# Replacements in a minibinder for a DUF2116 Zn-ribbon protein

The target is a DUF2116 family Zn-ribbon domain-containing protein from Chitinophagaceae.

Target sequence: MDMVNGNRYCRTCNKLLRGRTDKKYCDDQCRNSFNNQLRAERNTPVRNINNWLLKNRRILEQVFIQTKEVSVISRSRLEQMGFRFKYHTHSFTNKKGNTYYYCYEYGYLLLENNCCLIVKSRELEGTAGIL

Starting binder sequence: QEEQIERIFELSFDAFENEMEEAARNGEDLSELLKEFFSRVKNFVRRVFRRAARSGDSRFRRRILSRRRRNAARLRRRARELKRAQAQ

Here is the predicted structure of the unmutated complex.
Amino acid sequence: MDMVNGNRYCRTCNKLLRGRTDKKYCDDQCRNSFNNQLRAERNTPVRNINNWLLKNRRILEQVFIQTKEVSVISRSRLEQMGFRFKYHTHSFTNKKGNTYYYCYEYGYLLLENNCCLIVKSRELEGTAGIL
Amino acid sequence: QEEQIERIFELSFDAFENEMEEAARNGEDLSELLKEFFSRVKNFVRRVFRRAARSGDSRFRRRILSRRRRNAARLRRRARELKRAQAQ
């Protein structure tokens, strides 16, 4: 990755590198900036979103499994359990115009009376999902 | 109220049909999935009829039974179609 037609470029700023053949950055500032950006990209925002998705999935699963009948729960009860409607992995709209929101294999459909119908998907094993 | 219960009933069958189609694409056994879903429907209908007996009109109970019959037939037809596609 360091060589293009015999030329080498800084990983941070993409300027032409001169000198040693093992040089990857213009200077320590470019190296540190690159490494800091890699850490930021890998760490905090992705982890936070994943944690909310996982928590949402757990809440929906709990409601679905605990109910031995059709699983209906109020929006306020879901929120009291810590559910965050902003975070979902995907959605699906059927031919009748009903939109289901999923956190992995568990999801919900919004009802008019501030309630949710809790549903399950089987697309997790398939990489296609509803994308 | 009765209209909302009927709507929840219809939406539950629609959601399950989606789940059934997904399971078929994954090669899963639809027979066990159908059994589990119909058990949940049975429990829901039993609870609804308990409440309707206290305050309900027999027309509401007939509407629920008619919806169950129609939607169950639809699901069983769909399951047969999906099973044939899996076998081929």

The structures and binding effects described here, however plausible, are computed predictions and have not been measured.

## E22A/R40P

Binder E22, in helix 1, hydrogen-bonds to target S121 and the R122 backbone. Binder R40, in helix 2, bonds to target S71 and the backbone of F64, T67 and E69. What happens with alanine and proline in their places?

Prediction: The mutant is expected to be a weaker binder, so the starting design remains the incumbent, the best so far. All those bonds disappear, leaving A22 against target E123 and P40 against target E69. Proline may also distort the helix, but the two effects cannot be separated.

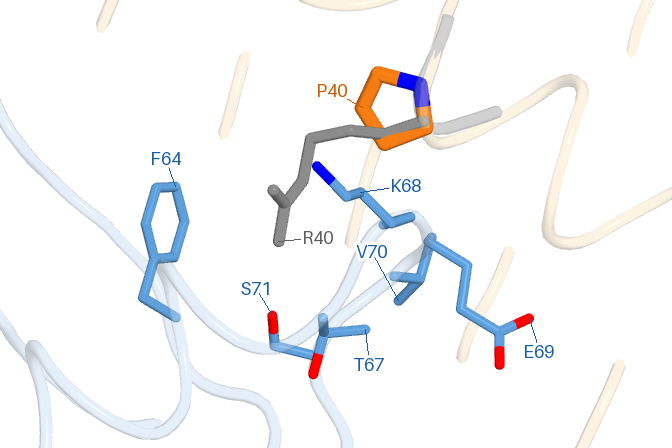
R40P near target F64, T67, E69 and S71, with the old side chain gray, the new one orange and target residues blue. Each close-up shows one of several predicted models, with close polar atoms joined by dashes; a bond that most other predictions lack is treated as absent in the text.

## F44W

Binder F44, in helix 2, rests against target E69 and V70. Does a larger aromatic ring matter?

Prediction: The replacement is predicted to be tolerated, without gain, and is not kept. Tryptophan touches the same two residues, suggesting that either ring covers this patch adequately.

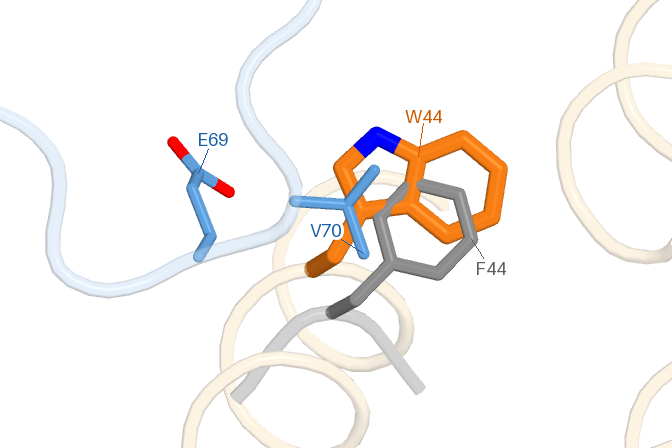
F44W beside target E69 and V70.

## R7L/N18I

In binder helix 1, R7 forms a salt bridge with target E112, and N18 touches target F92. How do two hydrophobic replacements fare?

Prediction: Predicted affinity is essentially unchanged, and the incumbent stays. L7 has no lasting target contact, while I18 reaches target Y100 as well as F92. The added nonpolar contact may offset the lost salt bridge.

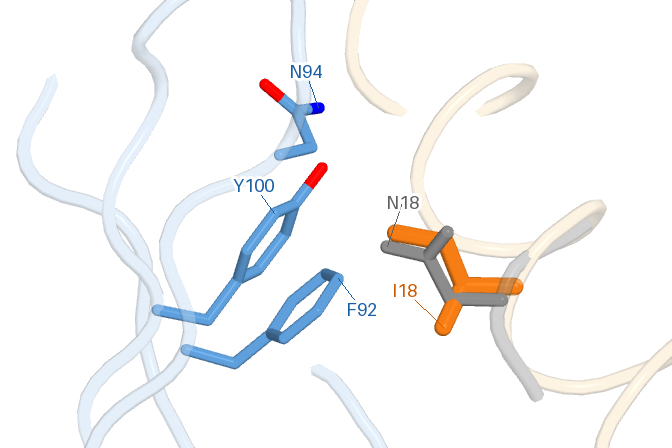
N18I with target F92, N94 and Y100.

## A15F/N26Y/L33I

Binder A15 sits against target Y100 and V119. Binder N26 bonds to the backbone of target R122, a residue that binder L33 also touches. What follows from two new aromatic rings and an isoleucine?

Prediction: The mutant is predicted to bind more weakly and is dropped. F15 adds contact with target K120 and I33 still meets R122, but Y26 loses the backbone bond, and binder N18 and E19 part from target F92 and K120. The ring at 15 may displace its helix neighbours.

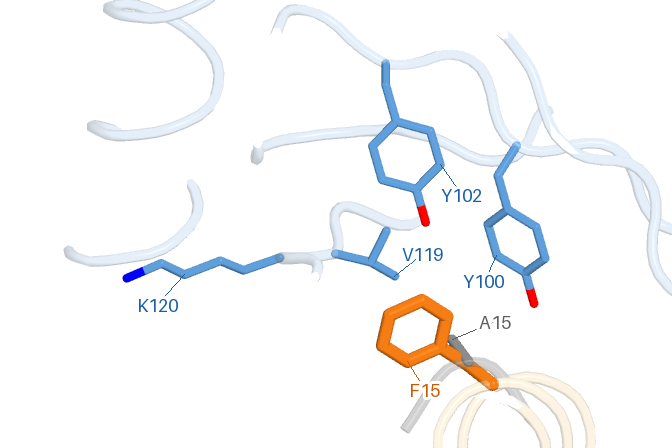
A15F among target Y100, Y102, V119 and K120.

## R40W

Binder R40 lies against target F64 and E69 and hydrogen-bonds into the adjoining loop. What does tryptophan do here as the only replacement?

Prediction: It is predicted to be severely damaging and is discarded. No reliable binding arrangement emerges, so new contacts cannot be described. A rigid indole probably cannot imitate arginine, whose flexible chain delivers several hydrogen-bond donors to the loop.

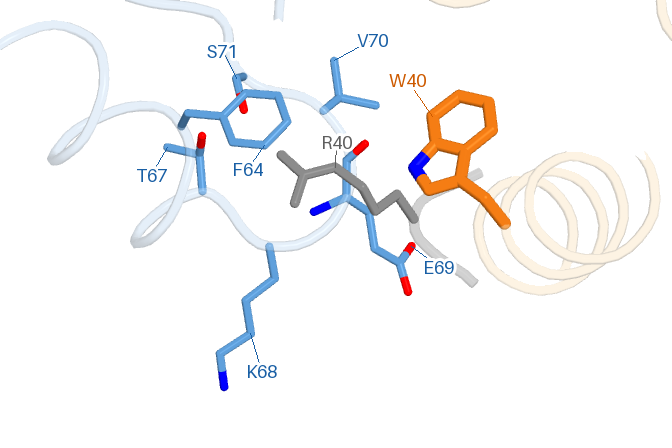
R40W beside target F64 and the stretch from T67 to S71.

## E10D/L11E

In helix 1, binder E10 has no persistent target contact, and L11 touches target L109. What comes of shortening the first and making the second acidic?

Prediction: Predicted affinity increases, and E10D/L11E becomes the incumbent. E11 still touches target L109 and now hydrogen-bonds to N98 and Y100, while D10 only grazes target K96. Glutamate plausibly suits this mixed surface, offering methylene groups to the leucine and a carboxylate to the polar residues, although neither replacement is tested alone.

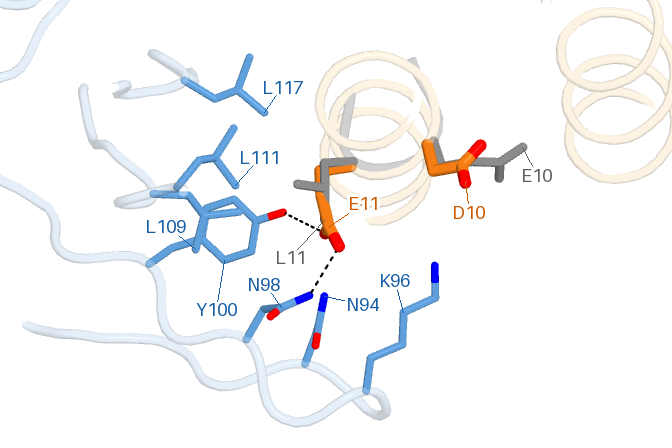
L11E and E10D with target K96, N98, Y100 and L109.

## A85E

Binder A85, near the end of helix 3, makes no regular contact with the target. Does a negative charge here change anything?

Prediction: Binding is expected to stay about the same, and the incumbent stands. E85 also finds no partner, presumably because it is too far from the interface.

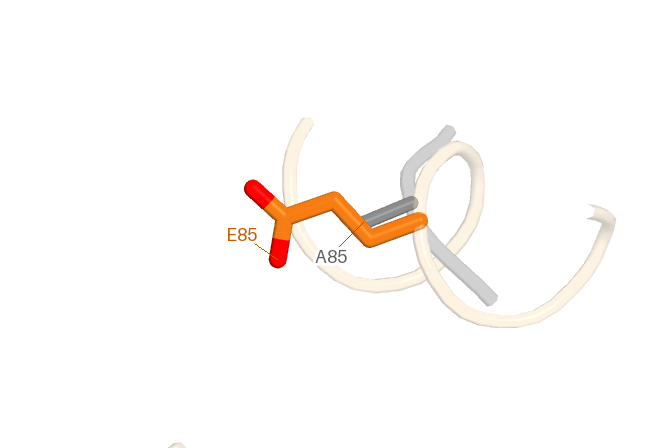
A85E, with no target residue near enough to draw.

## R7K/A15E

In the incumbent, binder R7 bonds to target N98 and touches L111, while binder A15 nestles against target Y100 and V119. How do lysine and glutamate compare?

Prediction: The mutant is expected to be a much weaker binder and is rejected. K7 keeps target L111 but loses N98. E15 bonds to target Y102 yet leaves Y100, and binder E22 loses its bond to target S121. A larger, charged residue may fit poorly in alanine's snug site, though R7K could share the blame.

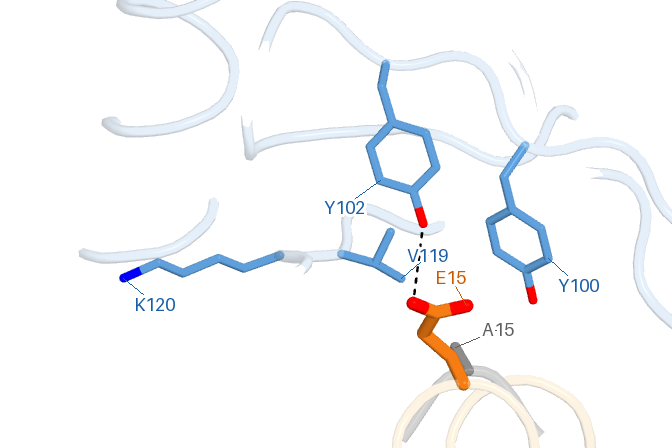
A15E among target Y100, Y102, V119 and K120.

## A52K

Binder A52, in helix 2, has no stable partner on the target. What is the effect of lysine?

Prediction: The replacement is predicted to be tolerated but brings no advantage, so it is left out. Even this longer side chain appears unable to reach the target.

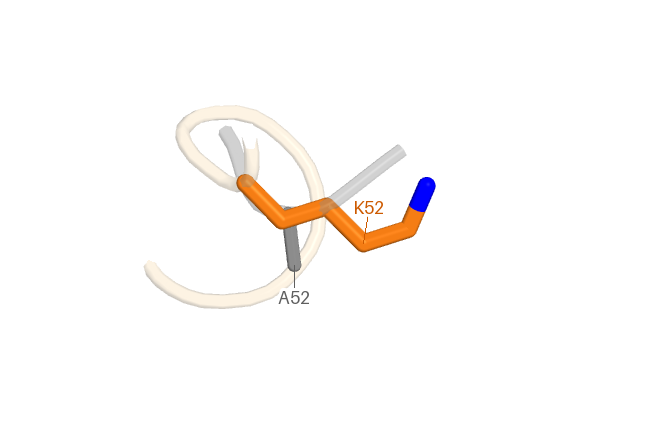
A52K, with no target residue within drawing distance.

## E11A/E28Q

Binder E11 bonds to target N98 and Y100, and binder E28, in a loop, forms a salt bridge with target R122. What happens when both charges are removed?

Prediction: Predicted affinity holds roughly level, and the incumbent is retained. A11 touches target L111, and Q28 bonds to target E125. Binder D14 now hydrogen-bonds to target N94, N98 and Y100, so a neighbouring carboxylate may be taking over the role of E11.

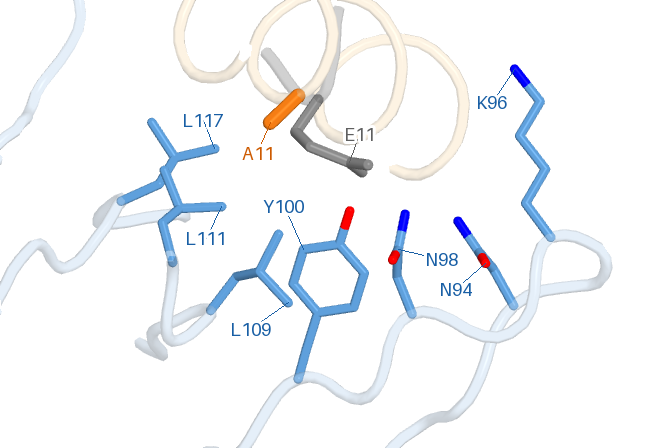
E11A with target N94, N98, Y100, L109 and L111.

## D10N/N18D/R40K

Binder D10 grazes target K96, binder N18 touches target F92, and binder R40 bonds to target T67, E69 and S71. How does the design respond to a similarly shaped residue at each site?

Prediction: Predicted affinity decreases, and none of the three is kept. N10 has no lasting contact, and D18 only brushes target F92 and N94. K40 lies against target K68 and E69 without arginine's hydrogen bonds, which suggests that positive charge alone is insufficient there.

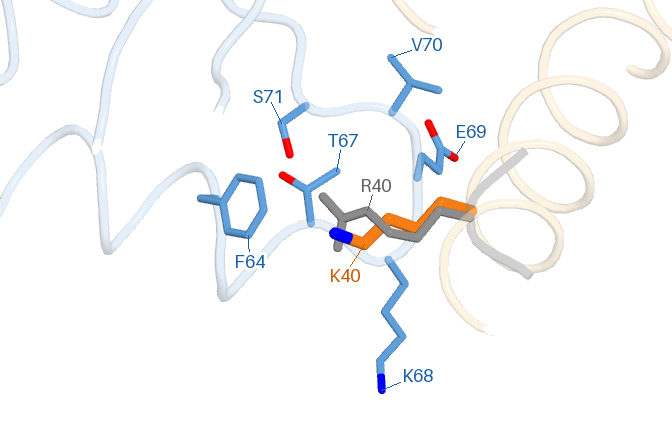
R40K near target T67, K68, E69 and S71.

## E11I/N26Y

Binder E11 hydrogen-bonds to target N98 and Y100, and binder N26 to the backbone of target R122. What do isoleucine and tyrosine bring?

Prediction: The mutant is predicted to bind far more weakly and is set aside. I11 touches target L109 and L111, and Y26 touches target E123, but the original bonds are gone. Binder D14 bonds to target N94 without picking up N98 and Y100 as it does beside A11. Isoleucine may obstruct that compensation, and N26Y may add its own cost.

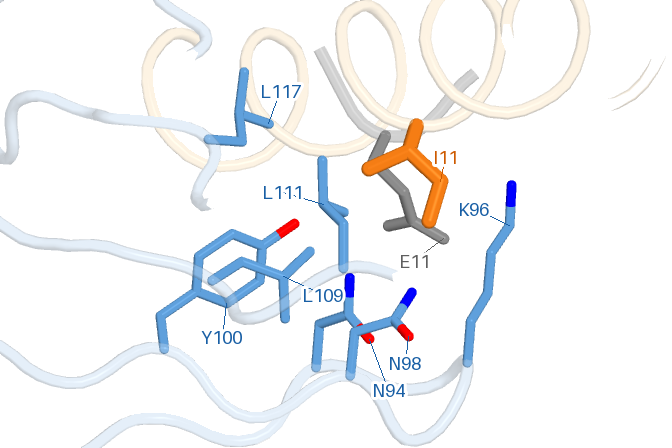
E11I with target N98, Y100, L109 and L111.

## S12Q/E28S/R40L

Binder S12 touches target V70, binder E28 pairs with target R122, and binder R40 bonds into the target loop around E69. What results from glutamine, serine and leucine at these positions?

Prediction: The combination is predicted to be highly damaging, and the incumbent stays. The binder can no longer be placed on the target with confidence. R40L is a likely cause, since leucine's side chain cannot hydrogen-bond and R40W alone behaves similarly, but the other replacements may contribute.

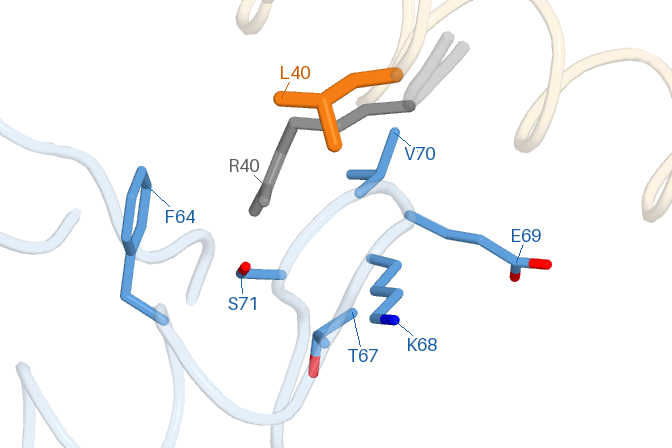
R40L beside target F64, T67, E69 and S71.

## E22Q/F44W/R51E

Binder E22 bonds to target S121 and the R122 backbone, close to the negative charge of E123. Binder F44 rests on target E69 and V70, while binder R51 has no regular contact. How do glutamine, tryptophan and glutamate fare together?

Prediction: The mutant is predicted to bind more tightly, and all three replacements join the incumbent. Q22 preserves the hydrogen bonds, W44 covers the same patch, and E51 remains unengaged. Binder E11 also gains a bond to target N94. Since F44W alone was neutral earlier, relief of repulsion from target E123 is a plausible explanation, though E22Q is not isolated.

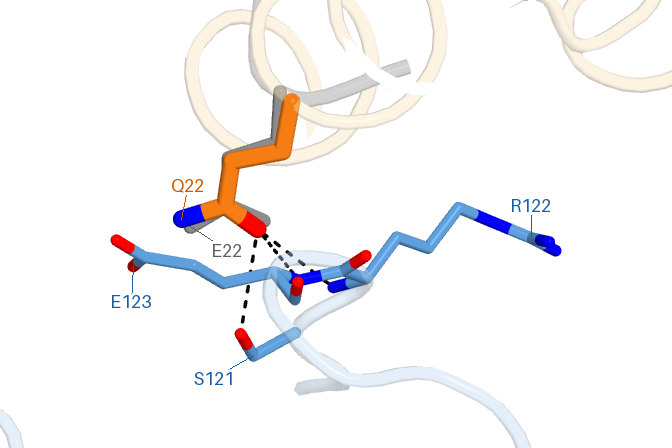
E22Q with target S121, R122 and E123.

## S12M/N18D/Q22E

Along binder helix 1, S12 touches target V70, N18 touches target F92, and Q22 bonds to target S121 and R122. What follows from a methionine and two acidic residues?

Prediction: Predicted affinity decreases sharply, and the mutant is discarded. The binder shifts on the target. M12 still meets target V70, and D18 engages target N94, Y100 and K96, but E22 has no lasting contact. Renewed repulsion at 22 and new attractions at 18 may together pull the helix out of position.

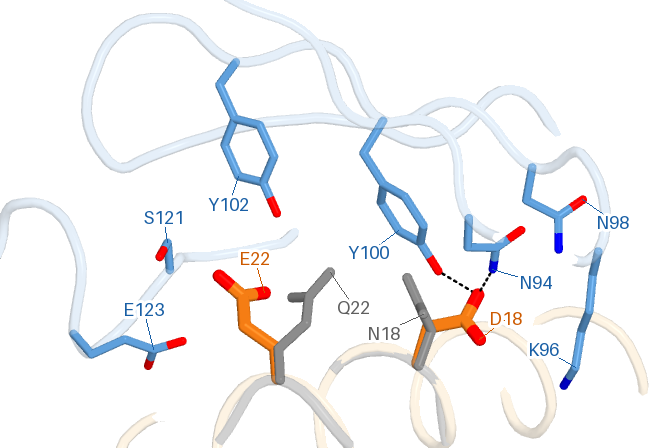
Q22E and N18D, with the old binder overlaid on the new pose, near target N94, K96, Y100, S121 and E123.

## Q22F

Binder Q22 lies along target R122 and E123 and hydrogen-bonds to S121 and the R122 backbone. How does phenylalanine, also uncharged, compare?

Prediction: This mutant is expected to be a weaker binder, so glutamine stays. F22 touches target R122 and E123 but makes no hydrogen bonds, and binder N26 and L33 lose their hold on target R122. The position appears to need polar bonding groups, beyond mere neutrality.

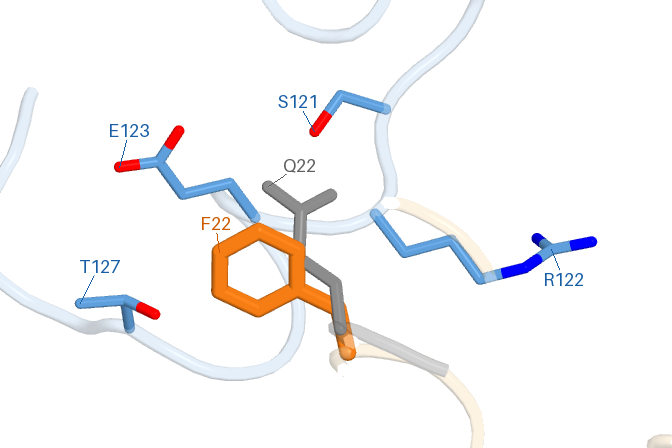
Q22F with target S121, R122, E123 and T127.

## Q4L

Binder Q4, near the start of helix 1, bonds to the backbone of target E112 and touches C115. What happens when leucine replaces it?

Prediction: The replacement is predicted to be advantageous and enters the incumbent. L4 gives up the hydrogen bond and settles against target L111, E112 and N113. Nonpolar contact near L111 probably outweighs a peripheral bond for which water can compete.

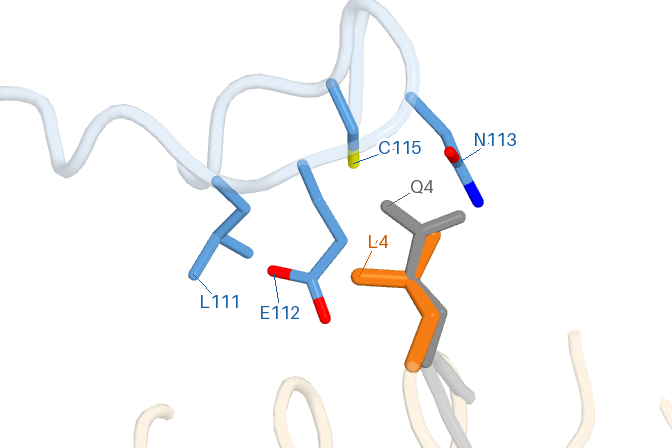
Q4L with target L111, E112, N113 and C115.

## E6A/F38L/R67L

Binder E6, F38 and R67 lie in helices 1, 2 and 3, and none consistently touches the target. Do an alanine and two leucines make a difference?

Prediction: Predicted affinity is about the same, and the incumbent is unchanged. The new residues also miss the target. Binder E11 gains a salt bridge to target K96 and binder S12 loses target V70, with no evident net effect.

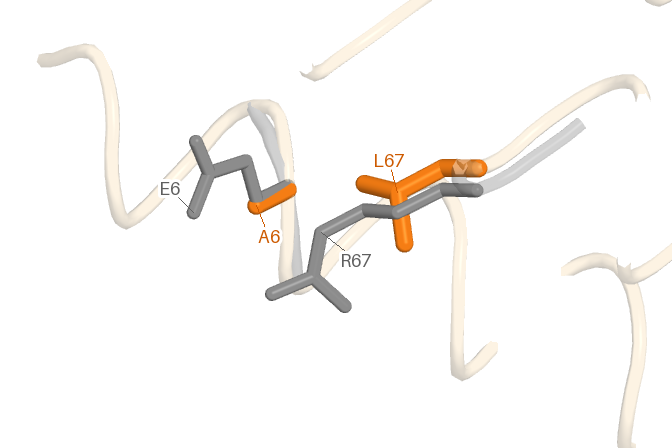
E6A and R67L, with no target residue close enough to show.

## Q1S/S12A

Binder Q1, at the chain's tip, has no settled contact, while binder S12 touches target V70. What do two smaller side chains do?

Prediction: The pair is predicted to be tolerated, with no clear gain, and is not adopted. S1 skims target N113, and A12 touches target L117 as well as V70. The serine hydroxyl at 12 seems dispensable.

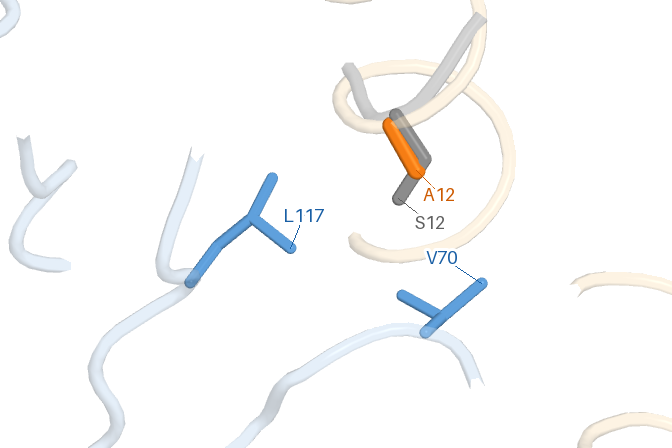
S12A with target V70 and L117.

## The final design

The best design overall carries Q4L/E10D/L11E/E22Q/F44W/R51E and is expected to be a much stronger binder than the starting design.

Final binder sequence: QEELIERIFDESFDAFENEMEQAARNGEDLSELLKEFFSRVKNWVRRVFREAARSGDSRFRRRILSRRRRNAARLRRRARELKRAQAQ

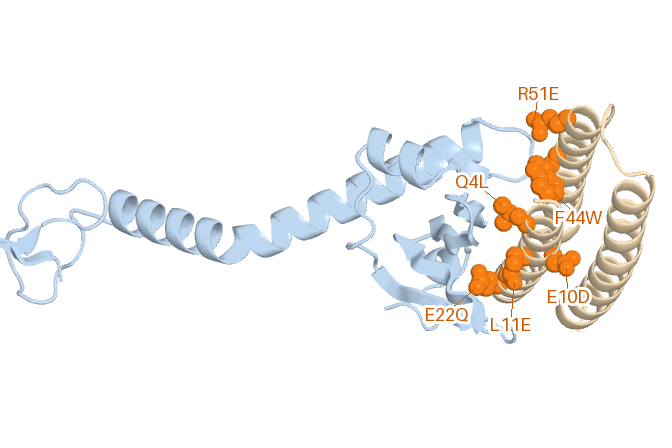
The whole final complex, with the target pale blue, the binder pale orange and side chains that differ from the start as orange spheres.

## What this target wants from a binder

The predictions favor an interface carried by binder helix 1, with helix 2 holding the target loop around E69. That hold appears to depend on arginine at binder position 40, which hydrogen-bonds to the target backbone and S71. Every mutant replacing it, even with lysine, has lower predicted affinity.

Along helix 1, the predictions favor leucine at 4, against target L111, and glutamate at 11, reaching target N94, N98 and Y100. Alanine at 11 appears acceptable when binder D14 supplies those bonds. Small residues suit 12 and 15. Glutamine at 22 bonds to target S121 and R122 without placing a negative charge beside E123, and asparagine at 26 adds a bond to the target R122 backbone. Either phenylalanine or tryptophan serves at 44.

The clearest things to avoid are tryptophan at 40 and phenylalanine at 22, each tested alone. Combined mutants also argue against bulk or negative charge at 15, bulky hydrophobic residues at 11, acids at 18 and 22, and tyrosine at 26. Mutants confined to positions away from the interface leave predicted affinity essentially unchanged.